# Fitting a helical minibinder to a DUF2769 domain

How can helices grip a surface made largely of loops? This site on an archaeal DUF2769 domain-containing protein mixes nonpolar side chains, exposed backbone and charges of both signs. A binder must cover the greasy parts without stranding polar groups away from water. Every structure and outcome here is a computational prediction, and none comes from an assay.

Target: MPKDMTFEKTMEAMSKMSPEEMKNTIAELTKMCICGKCPSYKGTGEKRLLFCATGKSTLIKNEKGCLCPTCPVTEKIGLRWIYYCTKGSGKEQSGM

Starting binder, 66 residues: PIPREMTEEILASLREARALLAQGDVDEAEIFFDIYYEKFKDSGEHEIIRAIREYREEVRRHRRHS

Predicted complex (target, then binder):
Amino acid sequence: MPKDMTFEKTMEAMSKMSPEEMKNTIAELTKMCICGKCPSYKGTGEKRLLFCATGKSTLIKNEKGCLCPTCPVTEKIGLRWIYYCTKGSGKEQSGM
Amino acid sequence: PIPREMTEEILASLREARALLAQGDVDEAEIFFDIYYEKFKDSGEHEIIRAIREYREEVRRHRRHS
Repeated sequence: MPKDMTFEKTMEAMSKMSPEEMKNTIAELTKMCICGKCPSYKGTGEKRLLFCATGKSTLIKNEKGCLCPTCPVTEKIGLRWIYYCTKGSGKEQSGM
Repeated sequence: PIPREMTEEILASLREARALLAQGDVDEAEIFFDIYYEKFKDSGEHEIIRAIREYREEVRRHRRHS
């Protein structure tokens, strides 16, 4: 089978959103984000979430396990990477 | 299906989380592996499921010897 393009289709749809639509989408995805439970996140002082869509953290430095493959956001927008907090967003890791 | 590259990263992430047991963070390790088990137990990702089960048993062994 060709590679699954669900992430790329989702990113294309998001690129056509108004600023208000994007703000609402980010808010909904953030509610689903489970980074707050992640051992790599805890104790770092980081307060942001949703690194998969918003870019890597400047505070999270150590990869102590990643829960993103279990996160509802991963399935919802077709993400296929991990450690967005230290390596960059899905868009950055996809090369888009 | 999960791309091969993502499977290998998941397996590496599970191995990294074992350090929580070495540090005495047994409850945190258990929560981490339980979250993975609930996600993958019916997924057909047998290599990932096997690794999760192995590490969950490691948590149980750690508790028996604590």

Each mutant is made from, and compared with, the template, meaning the best design so far. Substitutions always belong to the binder, and target residues are identified as such.

## 1. E16R

Does the E16R mutant still hold the target as well as the template does?

Result: Yes, about as well, by prediction. In helix 1, E16 hydrogen-bonds to target Y83 but sits near the negative target E63. Arginine gives up Y83, bonds to the E63 backbone and rests against target K64. Gains and losses may cancel, and the template stays.

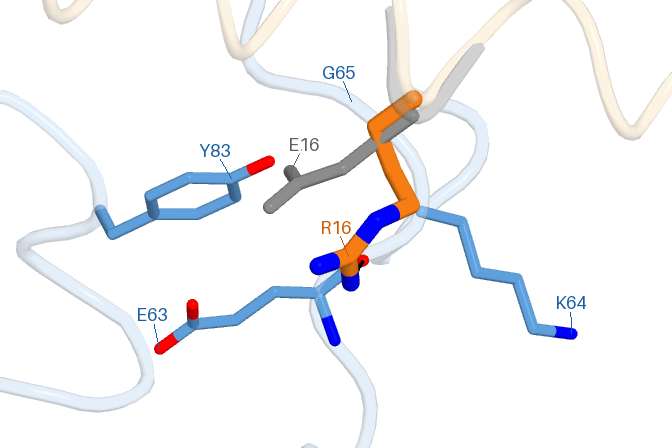
E16R beside target E63, K64, G65 and Y83, with the old side chain gray, the new one orange and target residues blue. In every panel, a dashed line is a polar contact in that particular model; only those that persist from model to model count as bonds in the text.

## 2. E5R

Would we expect E5R to weaken binding?

Result: No, comparable binding is expected. Neither side chain at this helix 1 position keeps steady contact with the target, so the reversed charge seems to have little to act on.

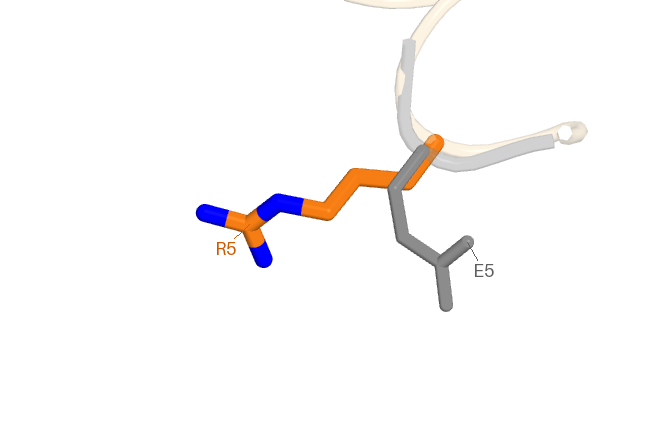
E5R, with no target residue close enough to draw.

## 3. M6D and E16L

What do M6D and E16L do to binding?

Result: They severely impair predicted binding, and the mutant cannot be placed reliably on the target. In the template, M6 lies against target P69 and R80, while E16 bonds to target Y83. Aspartate is a poor replacement for a long nonpolar side chain, and leucine cannot make that bond, so either could be responsible.

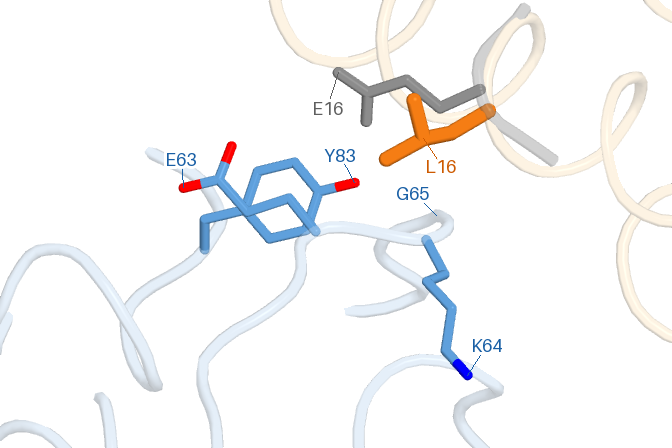
E16L laid onto the earlier design's pose, near target E63, K64, G65 and Y83.

## 4. I35A

Does the binder hold on as well with I35A?

Result: Yes, the predicted hold is similar. In helix 2, I35 presses against target L67 and T70, which alanine only grazes. Binder E16 also loses its packing against target Y83. Apparently neither loss matters much.

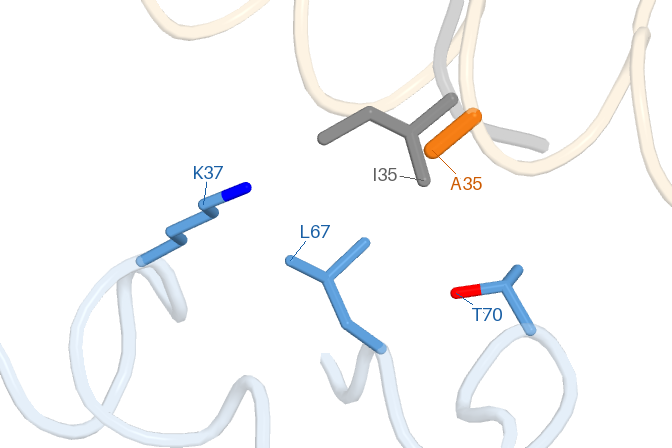
I35A beside target K37, L67 and T70.

## 5. I10L and L20F

Should we anticipate weaker binding from I10L with L20F?

Result: Yes, far weaker binding is predicted. Leucine at 10 preserves the contact with target P69. Further along helix 1, phenylalanine loses L20's contact with target P39 and merely brushes target K64. A poorly fitting ring is a plausible cause, though neither substitution is tested alone.

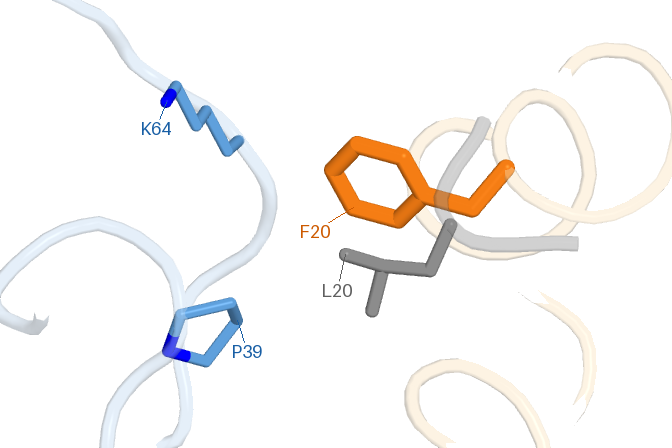
L20F beside target P39 and K64.

## 6. S13E and F40E

How do S13E and F40E affect binding?

Result: Predicted binding suffers greatly, and no dependable bound arrangement emerges. The template's S13 hydrogen-bonds to the backbone of target C66, while F40 skims target P69 and T70. Glutamate may crowd the first site or bring an unwelcome charge to the second.

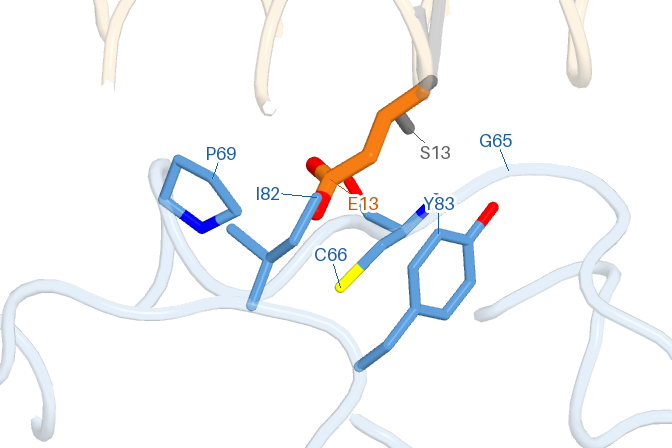
S13E laid onto the earlier design's pose, near target G65, C66, P69, I82 and Y83.

## 7. E16L and A22G

Is the hold as good with E16L and A22G?

Result: Yes, it is modelled as about equal. Leucine loses the hydrogen bond to target Y83, position 22 makes no steady contact either way, and binder M6 gains packing against target W81 and I82. Since E16L is tolerated here, M6D becomes the likelier cause of mutant 3's decline.

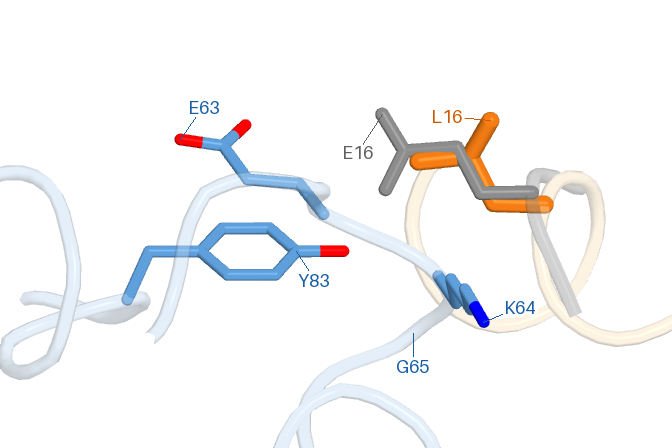
E16L beside target E63, K64, G65 and Y83.

## 8. E9Q and I31E

Would we expect E9Q with I31E to bind less well?

Result: No, better binding is expected, and this mutant becomes the template. Glutamine keeps E9's packing against target I82 and adds a hydrogen bond to the backbone of target R80, its amide being a donor that glutamate lacks. In helix 2, E31 forms a salt bridge with target K42, where isoleucine had no steady partner. Either or both could supply the gain.

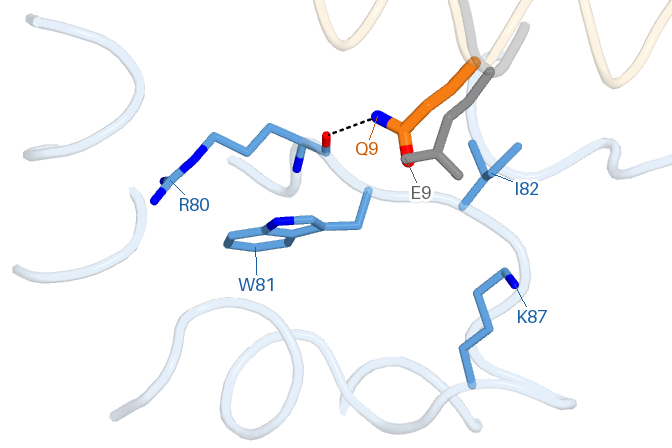
E9Q beside target R80, W81, I82 and K87.

## 9. E31H and Y36T

What happens to binding with E31H and Y36T?

Result: It is predicted to weaken. Histidine loses the salt bridge to target K42. Y36 spans target L67, P69 and T70 and bonds to the backbone of target C66, whereas the shorter threonine reaches only T70. Binder F40 gains target P69, but Q9 loses its bond to target R80. The cost may be shared.

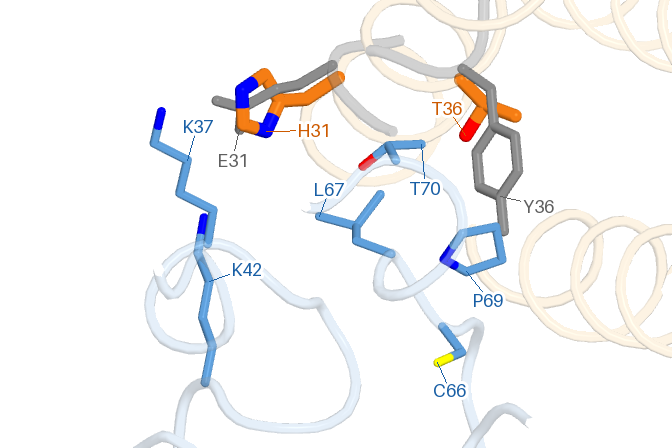
Y36T and E31H among target K37, K42, C66, L67, P69 and T70.

## 10. T7V

Does the T7V mutant keep its grip?

Result: Yes, the computed grip is much the same. Valine replaces a hydroxyl with a methyl group on helix 1, but neither residue steadily engages the target.

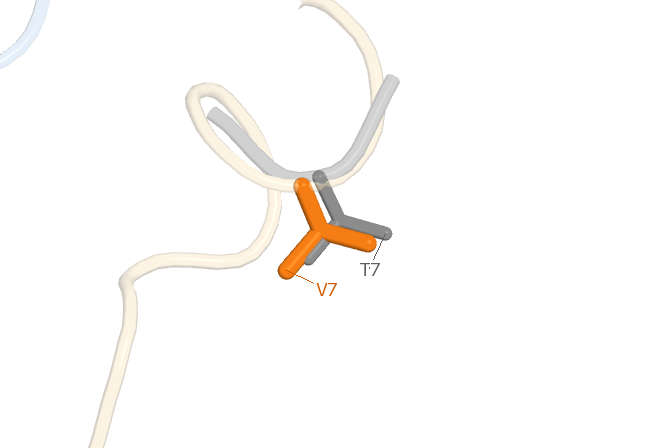
T7V, with no target residue near enough to show.

## 11. E5H

Should E5H be expected to weaken binding?

Result: No, similar binding is predicted. Unlike E5, histidine finds a steady partner in the backbone of target R80. However, binder Q9 loses its own hydrogen bond to that backbone, so the exchange probably brings no net gain.

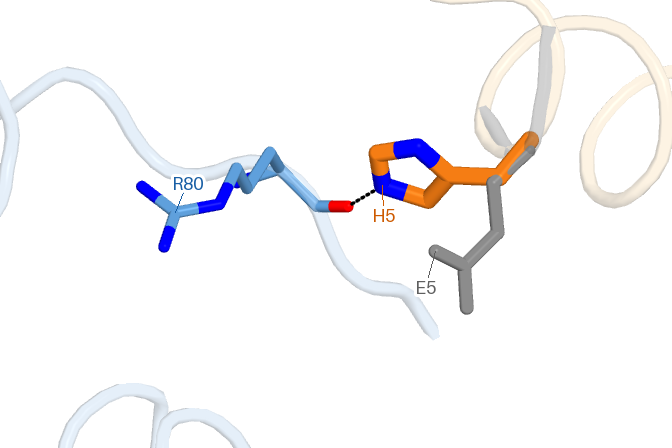
E5H beside target R80.

## 12. E16D

What does E16D do to binding?

Result: It enhances predicted binding and is carried into the template. Aspartate, shorter by one methylene, keeps the hydrogen bond to target Y83, loses the packing against it and remains near the like charge of target E63. These contacts do not explain the gain, though a shorter side chain might sacrifice less freedom on binding.

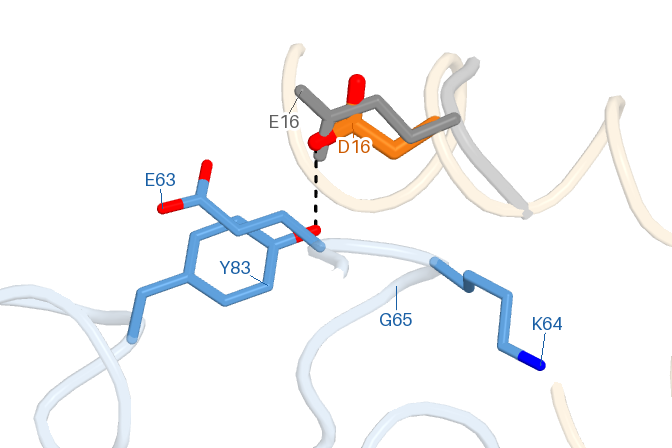
E16D beside target E63, K64, G65 and Y83.

## 13. V26I and Y37W

Does the binder hold on as well with V26I and Y37W?

Result: Yes, about as well, by prediction. Both helix 2 positions lack steady target contacts before and after, so the extra bulk presumably covers nothing useful.

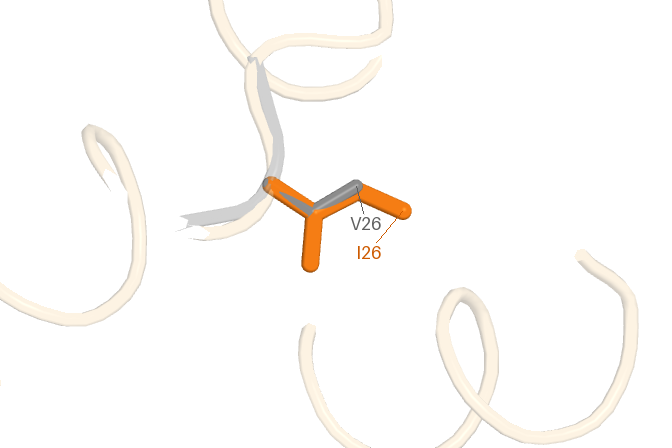
V26I, with no target residue close enough to draw.

## 14. L20K and K39E

Would we anticipate weaker binding from L20K with K39E?

Result: Yes, much weaker binding is predicted. Position 20 loses target P39, and position 39 loses its salt bridge to target E75, engaging target L67 and T70 instead. The binder shifts: its P3 and E5 reach target R80, but S13 and D16 lose their hydrogen bonds to target C66 and Y83. The new contacts apparently cannot repay the losses, and we cannot single out either substitution.

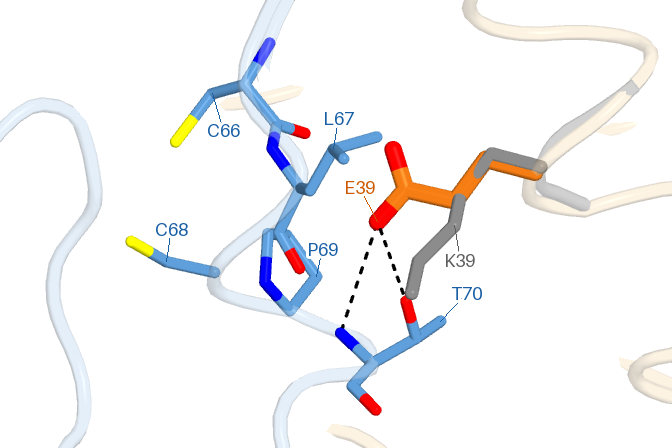
K39E, with the old binder laid onto the new pose, near target C66, L67, C68, P69 and T70.

## 15. S13A and K39H

How does binding respond to S13A and K39H?

Result: Predicted binding is essentially unchanged. Alanine trades the hydrogen bond to target C66 for packing against it. Histidine stays against target T70 without the salt bridge to target E75. Neither polar link seems essential, which suggests that mutants 6 and 14 suffer from more than losing them.

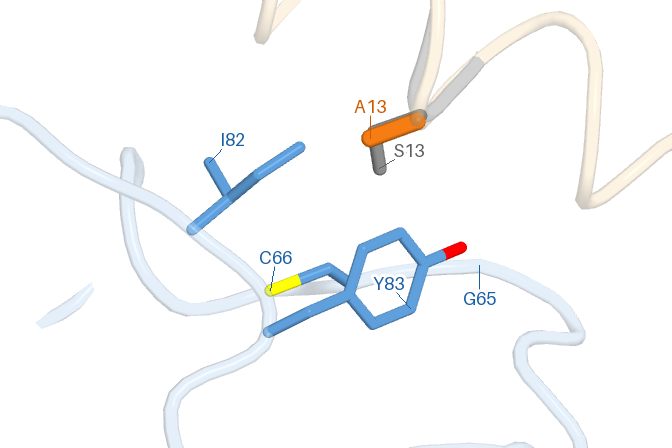
S13A beside target G65, C66, I82 and Y83.

## 16. Q9H and I10T

Is the hold preserved with Q9H and I10T?

Result: Yes, the modelled hold is comparable. In this template Q9 bonds to the backbone of target R80 and I82. Histidine loses those bonds but still lies against target W81 and I82. Threonine retains target P69, which binder F40 now also meets, perhaps in compensation.

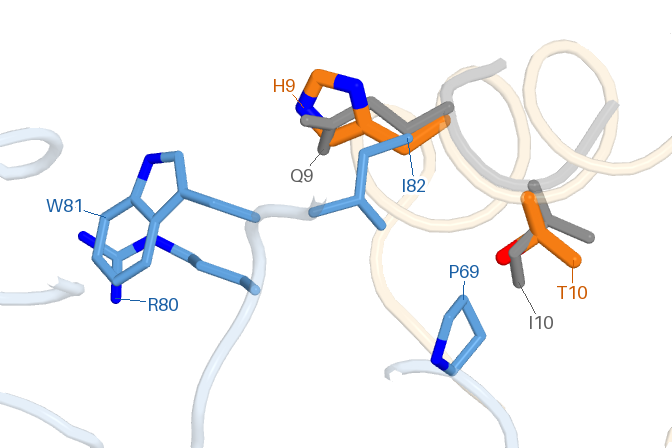
Q9H and I10T beside target P69, R80, W81 and I82.

## 17. I10M and D16Y

Would we expect I10M with D16Y to bind less well?

Result: Yes, far weaker binding is expected. Methionine keeps target P69, but tyrosine loses the bond to target Y83 and settles against target K64 and G65. Binder S13 and F40 gain packing, while Q9 loses its links to target R80 and W81. Since arginine and leucine at 16 lose that Y83 bond harmlessly, the rigid ring may be the trouble, although I10M could contribute.

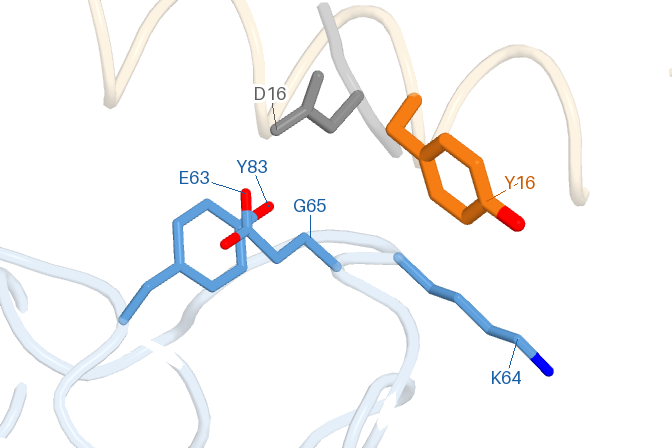
D16Y beside target E63, K64, G65 and Y83.

## 18. D16H and F32I

What do D16H and F32I do to binding?

Result: They sharply impair predicted binding. Histidine still hydrogen-bonds to target Y83 and also leans on target K64. In helix 2, F32 covers target P39, G65, C66 and L67, but isoleucine leaves G65 and C66. Losing a flat ring against this loop is a plausible cause, though a ring at 16 may also cost something.

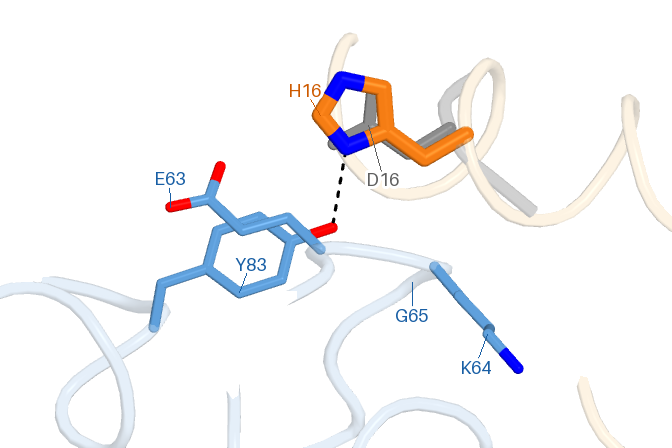
D16H beside target E63, K64, G65 and Y83.

## 19. E28M

Does the E28M mutant hold on as well as the template?

Result: Yes, about equally by prediction, so the template stays. Methionine exchanges this helix 2 residue's salt bridge with target K42 for packing against target P39 and K42. Nonpolar contact may make up for the lost charge pairing.

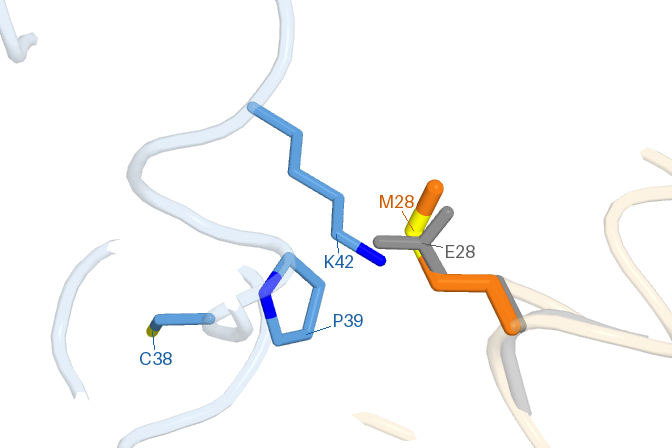
E28M beside target C38, P39 and K42.

## What this target wants from a binder

The best design is mutant 12, carrying E9Q, E16D and I31E. It is predicted to bind far better than the starting binder, and its interface is modelled with confidence.

Final binder: PIPREMTEQILASLRDARALLAQGDVDEAEEFFDIYYEKFKDSGEHEIIRAIREYREEVRRHRRHS

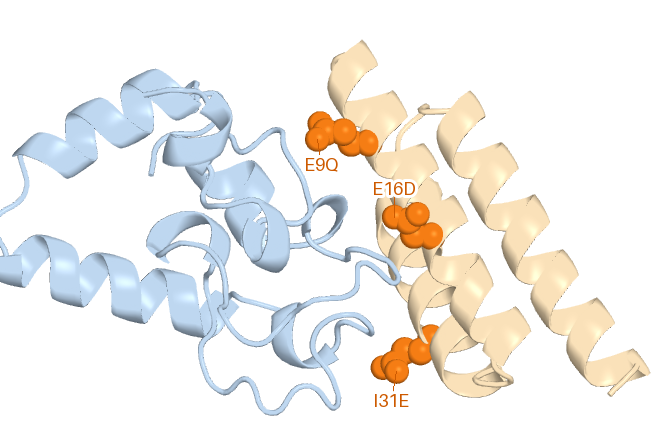
The final complex, with the target pale blue, the binder pale orange and side chains that differ from the start as orange spheres.

The predictions favor a nonpolar core: M6 and I10 against target P69, L20 against target P39, and aromatic F32 and Y36 across the target's G65 to T70 stretch. This reading rests on paired substitutions, so each residue's share is inferred.

Around that core, they favor aspartate at 16 bonding to target Y83, and the combination of glutamine at 9, facing the backbone of target R80, with glutamate at 31, facing target K42. Position 13 accepts a small serine or alanine. There is latitude for threonine at 10, methionine at 28, alanine at 35 and histidine at 9 or 39, while the substitutions away from the interface offer no predicted gain.

With the same caution about pairs, the predictions argue against acidic residues at 6, 13, 39 or 40, rings at 16, phenylalanine or lysine at 20, and smaller side chains in place of the aromatics at 32 and 36.